# Mutating a minibinder against a putative zinc-dependent hydrolase

The target is a putative Zn-dependent hydrolase of the beta-lactamase fold family, or one domain of it: MKLTKYTHACIRLEKDGRVLVLDPGNFSESAEALGGAEAVLVTHEHPDHLDLPVVVEALQADGQLEIHAPAGVAAQLKEKAGGAASRIHTVDPGSSFEAAGFSVRSFGGQHALIHPQIPVVANIGYLIDENVYHPGDSFVVPDGISVKTLLVPLHAPWSKSAEVVDFVIGVRAPRAFQIHDGLLNENGLKIVEGHVQRIGAKYGTQYTHLAARESVEL

The starting design is a 67-residue minibinder: MIDRREKMRSREKASRLIYEIQKAGADSEEAKRRIREQAEEIYAALIETGNFEVARRFAQRVEILLN

The predicted pose of the binder on its target:
Amino acid sequence: MKLTKYTHACIRLEKDGRVLVLDPGNFSESAEALGGAEAVLVTHEHPDHLDLPVVVEALQADGQLEIHAPAGVAAQLKEKAGGAASRIHTVDPGSSFEAAGFSVRSFGGQHALIHPQIPVVANIGYLIDENVYHPGDSFVVPDGISVKTLLVPLHAPWSKSAEVVDFVIGVRAPRAFQIHDGLLNENGLKIVEGHVQRIGAKYGTQYTHLAARESVEL
Amino acid sequence: MIDRREKMRSREKASRLIYEIQKAGADSEEAKRRIREQAEEIYAALIETGNFEVARRFAQRVEILLN
């Protein structure tokens, strides 16, 4: 399968001419990423993972596009979808389904804690084709499964670099790429990725940076 | 030695309890007592796995939710 990284948390997966997109957010090139998409997976409600106007427009313009999301997100999308509401599906954690010819397993259920004064929202992590794991905004490690490709939430208001590094060690995938990098400039990227790359390697993880619109064959 | 998988699992339990309190509420003293008992167990697990800052934030959030 081909993975294309977009800015921040948006990922496009292509296999056998079919397209799956994860987290087309408002920091991302989401209209471009959604080109030819058959399905979208949304991890949680935050705008940097879901550009609501762009996704609703895509859903209304393409009668074949299907969306999978946590219950609250699915409800929010259905309110704006009109006749397209039947193509919006709720995902519970611990589920298995198919989307755009990919096998999908869901994990988690909640966003990482940000601050005692900020409510915790729902978050679903997605494992695609038993290979690519997109955790959303969480450090949930899939139990009983070897993750081959980890998408690392590199930096966020809800994390410290030590926590990011411990997550990489805990998953222990042979390969990792960054997501959630949209708040970092070049200096921040070099520092944070330096820790992840150096320490991840000690535990058998090869961390590689993907520029926006860069693709790799998995 | 800290198992990093257990470290992350204890954080997941913390976020789950917070989310459940937010959804269901805690309208009786008995419900609050049960929640505090669960929170004490999760807090201990967070400390045992080296999640010291998360443990403090978790405990504060639970107390905010219970008044």

Much of the site lies on target loops, which offer nonpolar L113, P116, V120 and V141 and acidic D143. A target helix adds acidic E163 and D166 beside nonpolar F167 and I169. The binder meets this surface with helices 1 and 3.

All structures and binding outcomes here are computational estimates, and none has been measured. Each mutant is made from and compared with the working design, the best binder so far.

## R61I

Which word fits the predicted binding of R61I, stronger or weaker? Weaker, by a wide margin.

Binder R61, on helix 3, rests against target P116 and hydrogen-bonds to its backbone. Isoleucine's side chain cannot make that bond, which may be why the mutant has no reliable placement. R61 stays.

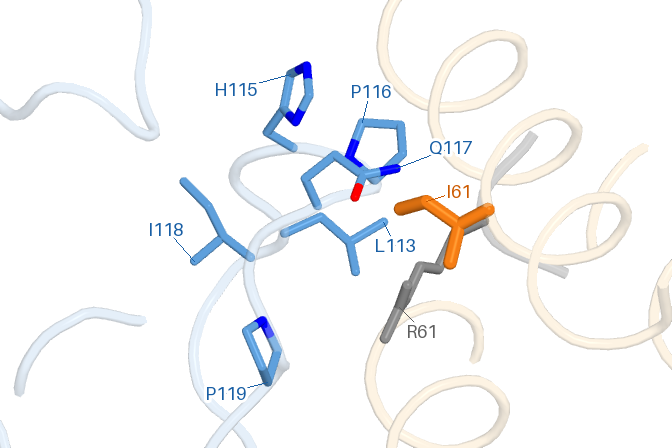
R61I near target P116 and Q117, with the old side chain gray, the new one orange and target residues blue. Each close-up shows one of several predicted models, with close polar atoms joined by dashes; the text counts only contacts that most of the models share.

## M8A

Is M8A predicted to be a stronger binder? No, a much weaker one.

Binder M8, on helix 1, nestles among target F139, V141, D166 and F167. The mutant's position is uncertain, but alanine probably leaves this largely nonpolar pocket unfilled. M8 is kept.

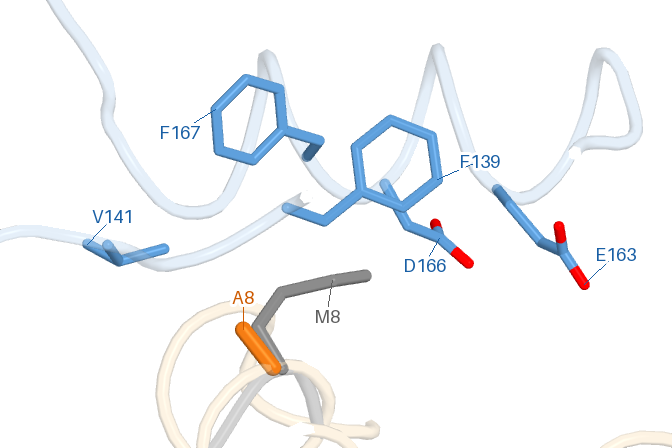
M8A laid onto the working design's pose, among target F139, V141, D166 and F167.

## R4D

Would R4D strengthen the binder's modelled grip? No, it greatly weakens it.

Binder R4, on helix 1, lies against target D166 and I169 and forms a salt bridge with D166. Aspartate likely turns that attraction into repulsion, and no dependable complex emerges. The mutation is dropped.

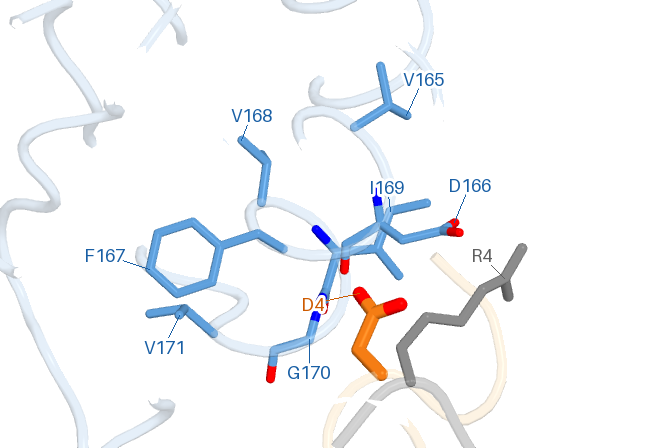
R4D overlaid on the working design's pose, beside target D166 and I169.

## M8L

Does M8L weaken or strengthen predicted binding? It weakens it, though less than alanine does.

Leucine keeps the binder nonpolar beside target F139, V141 and F167, but it is branched and shorter than methionine. Shape therefore seems to matter too, although the mutant cannot be placed with confidence. Methionine remains.

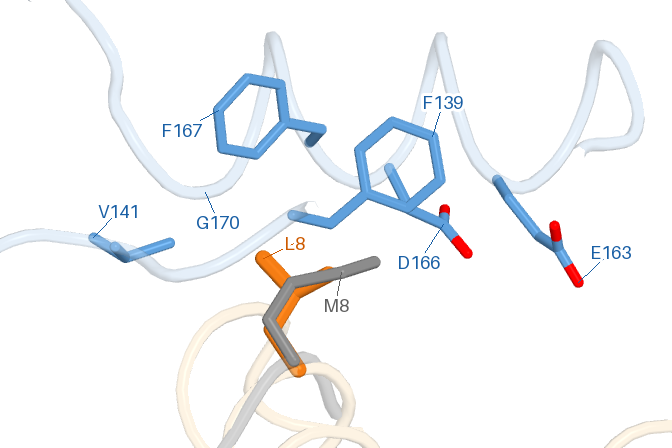
M8L with target F139, V141, D166 and F167.

## R16L

Stronger or weaker: how is R16L expected to bind? Far weaker.

Binder R16, on helix 1, leans on target Q110. Leucine may suit this polar neighbor poorly, but with no trustworthy structure for the mutant, the contacts do not explain so large a drop. R16 stays.

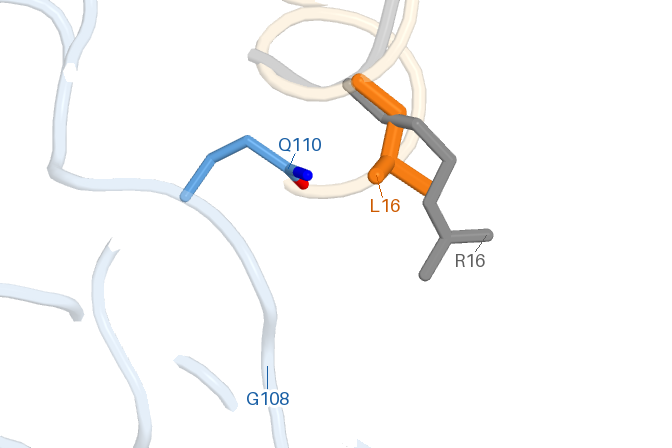
R16L laid onto the working design's pose, near target G108 and Q110.

## Q22D

Is Q22D a stronger binder in the prediction? No, it is much weaker.

Binder Q22, on helix 1, touches target P119 and V120 and hydrogen-bonds to the V120 backbone. Aspartate is shorter, charged and lacks the amide donor, so it plausibly loses that bond. Its own contacts are uncertain, and Q22 is retained.

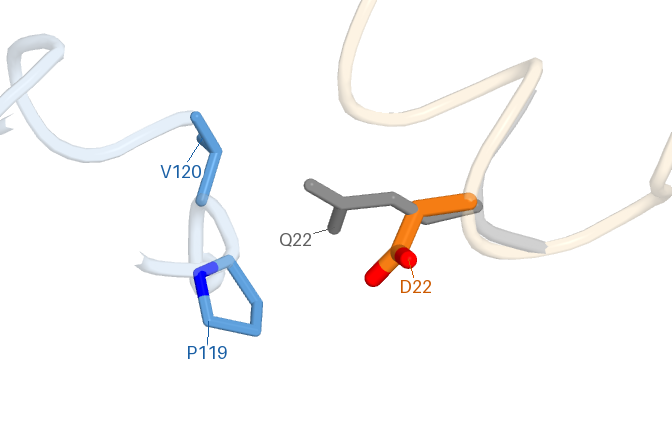
Q22D superimposed on the working design's pose, beside target P119 and V120.

## S15E

Would S15E tighten the computed hold on the target? No, it loosens it sharply.

Binder S15, on helix 1, only grazes target Q110, H111, A112, L113 and V120. The mutant finds no convincing fit, perhaps because a larger, charged side chain crowds this loop. Serine stays.

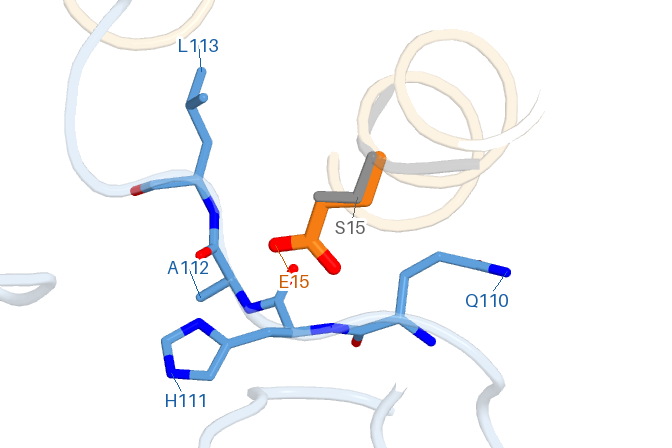
S15E laid onto the working design's pose, facing target Q110, H111, A112 and L113.

## K7D

Does K7D weaken or strengthen modelled binding? It weakens it greatly.

Binder K7, on helix 1, lies along target D166 and forms a salt bridge with it. As with R4D, an acid here is probably repelled, and the mutant has no reliable pose. K7 is kept.

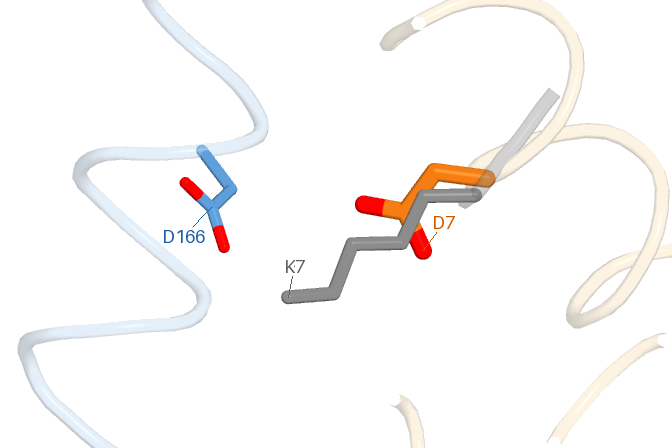
K7D overlaid on the working design's pose, next to target D166.

## R11E

Is stronger or weaker the word for R11E's predicted binding? Weaker, and by a lot.

Binder R11, on helix 1, sits against target E163 in a salt bridge. Glutamate would bring like charges together, a likely reason the mutant cannot be placed securely. The working design is unchanged.

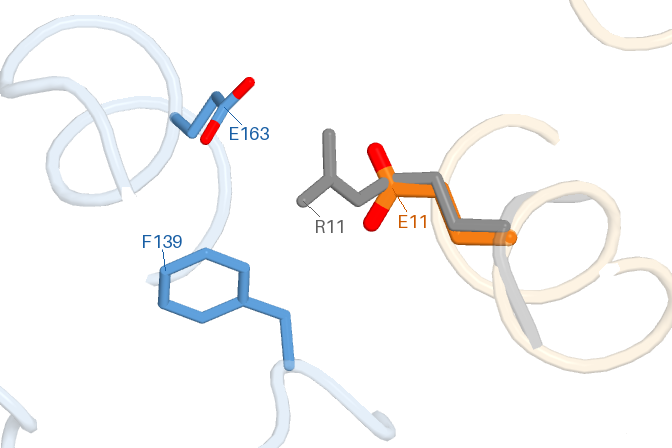
R11E laid onto the working design's pose, near target F139 and E163.

## R11G

Is R11G computed to be a stronger binder? No, it too is far weaker.

Glycine removes the bridge to target E163 without adding a negative charge, and again no credible complex results. Losing arginine may be costly in itself, though glycine could also destabilize helix 1. R11 remains.

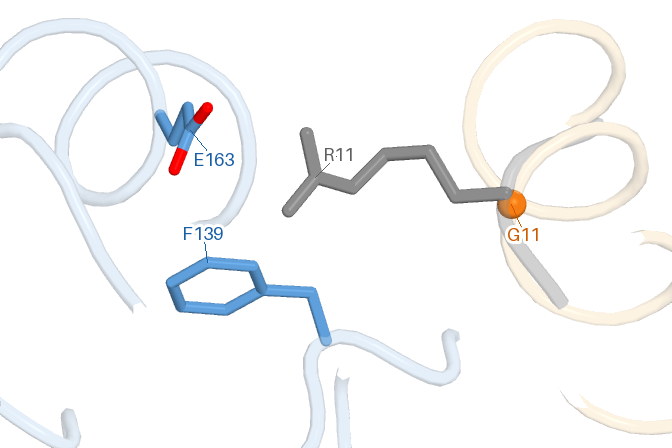
R11G superimposed on the working design's pose, near target F139 and E163.

## R9E

Would R9E strengthen the predicted grip? No, it weakens it severely.

Binder R9, on helix 1, makes a salt bridge to target D143. The mutant's contacts are unresolved, but reversing the charge presumably makes this pairing repulsive. R9 stays.

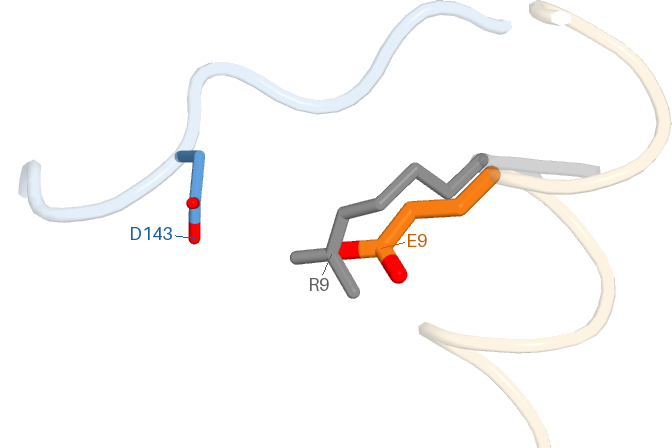
R9E beside target D143.

## R4Y

Does R4Y weaken or strengthen computed binding? It strengthens it.

Binder Y4 gives up arginine's salt bridge to target D166, yet still rests on D166 and I169 and now reaches target Y203. Elsewhere, binder S15 gains a hydrogen bond to target Q110, while binder R5 eases off target V141 and G170, and binder R16 off target Q110.

The ring's broad surface may suit this partly nonpolar patch better than a charge does, especially as binder K7 still pairs with target D166. R4Y becomes the working design.

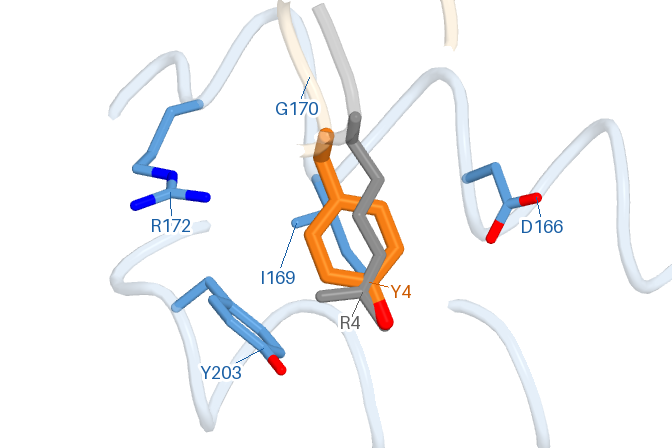
R4Y with target D166, I169 and Y203.

## R16D

Stronger or weaker: what is the prediction for R16D's binding? Weaker.

In the working design, binder R16 now hydrogen-bonds to the backbone of target G108, whereas aspartate merely brushes target Q110. Binder S15 loses its hydrogen bond and packing with target Q110, and binder M8 loses target F139, while binder R57 gains a salt bridge to target E163. Together with R16L, this suggests that the loop favors a long hydrogen-bond donor. R16 is kept.

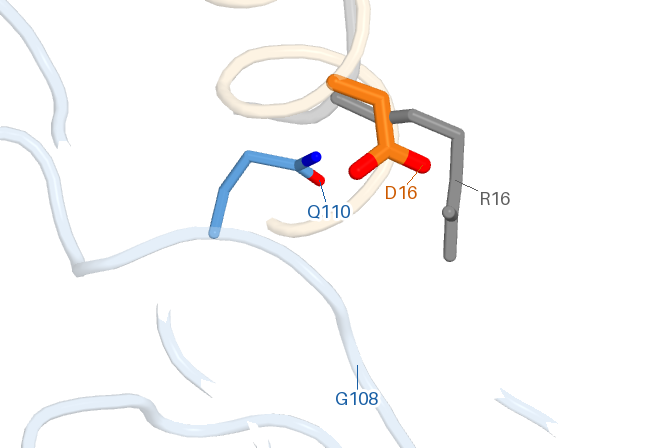
R16D near target G108 and Q110.

## Y4L

Is Y4L expected to be a stronger binder? No, a weaker one.

Leucine still touches target D166 and I169 but falls short of Y203. Binder K7 no longer lies against target D166, binder M8 loses target F167, and binder S15 loses its hydrogen bond to target Q110. Nonpolar character alone seems not to replace the larger ring, so Y4 stays.

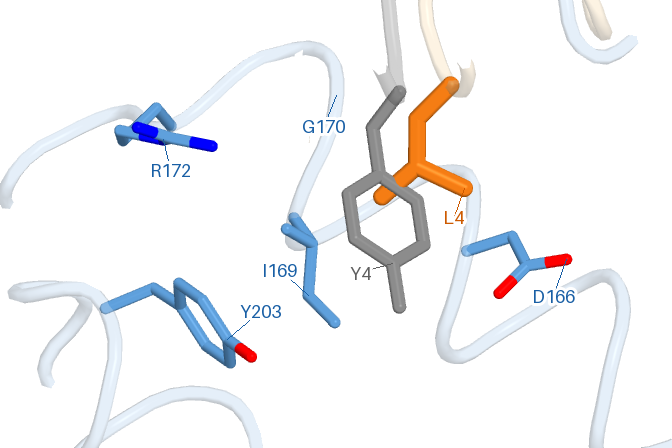
Y4L with target D166, I169 and Y203.

## E12V

Would E12V firm up the modelled grip? No, it weakens it greatly.

Binder E12, on helix 1, lies against target V140. Valine might look a natural match for that neighbor, yet the mutant has no dependable placement. The contacts do not explain this result. E12 is retained.

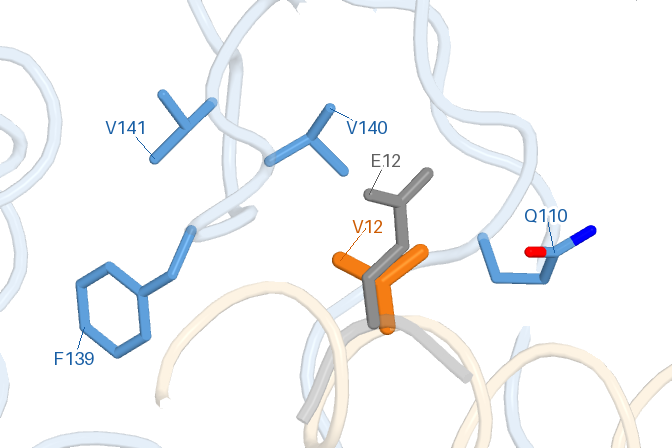
E12V near target Q110, F139, V140 and V141.

## V54L

Does V54L weaken or strengthen predicted binding? It strengthens it.

Binder V54, on helix 3, only skims target E163, while the longer leucine settles against target L113. Binder R16 regains target Q110, and binder R57 forms a salt bridge with target E163. Binder M8 loses target F139, and binder S15 loses its hydrogen bond and packing with target Q110.

The same shifts at binder R57, M8 and S15 accompany the unfavorable R16D, so the new leucine pairing is a likelier source of the gain. V54L joins R4Y in the working design.

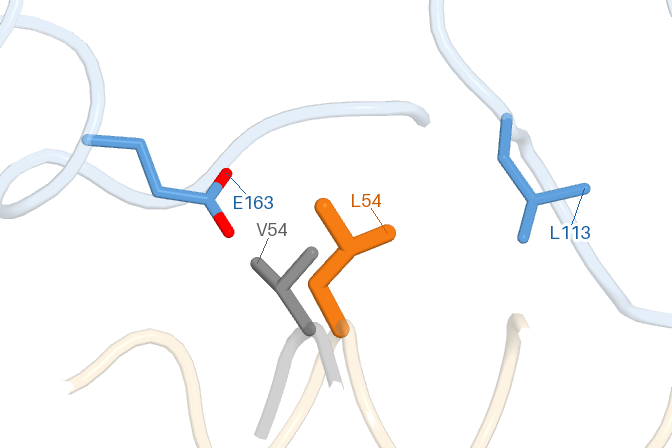
V54L with target L113 and E163.

## R5Q

Which describes the computed binding of R5Q, stronger or weaker? Neither; it is about equal.

In the current working design, binder R5 on helix 1 touches target G170 and hydrogen-bonds to the backbones of target P142 and G170. Glutamine keeps the G170 interactions but not the P142 bond, and binder M8 regains target F139. These changes may offset each other, and the charge appears dispensable. With no clear gain, R5 stays.

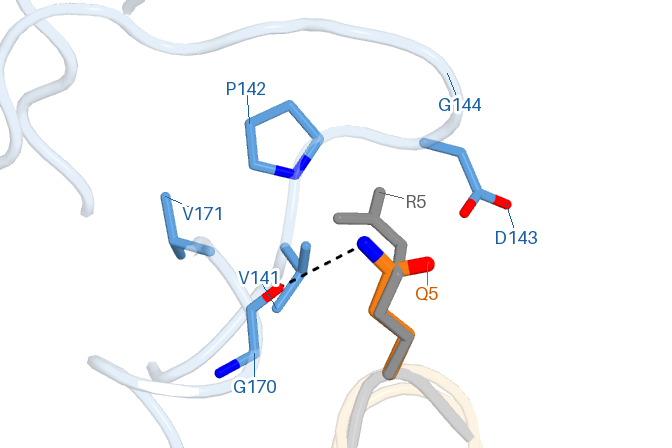
R5Q near target P142, D143 and G170.

## The final design

The best design carries R4Y and V54L and is predicted to bind far better than the start: MIDYREKMRSREKASRLIYEIQKAGADSEEAKRRIREQAEEIYAALIETGNFELARRFAQRVEILLN

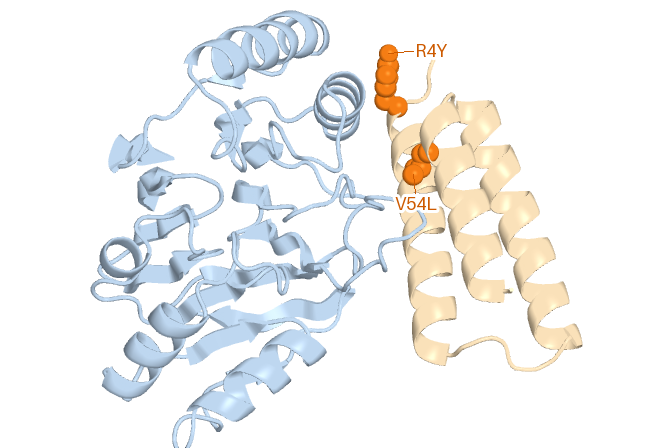
The whole final complex, with the target pale blue, the binder pale orange and the R4Y and V54L side chains as orange spheres.

## What this target wants from a binder

The predictions favor positive charges on helix 1 opposite the target's acids: binder K7 with target D166, R9 with D143, and R11 with E163. They also favor well-fitted packing, with methionine at binder position 8 against target V141 and F167, leucine at 54 against target L113, and tyrosine at 4 over target D166 and I169. The tyrosine's contact with target Y203 is absent from the final model, so it may not be essential.

Along the target's loops, the predictions prefer long polar side chains: binder R16 beside target Q110, and binder Q22 and R61 bonding to the backbones of target V120 and P116, respectively. Binder position 12 prefers glutamate to valine, while position 5 accepts arginine or glutamine. Binder I18, Y19, E53, R57, Q60 and I64 also line the interface, but their preferences are untested.

The changes to avoid, as modelled, are acids at binder positions 4, 7, 9, 11, 15, 16 and 22, glycine at 11, and shorter aliphatic replacements for Y4, M8, E12, R16 or R61.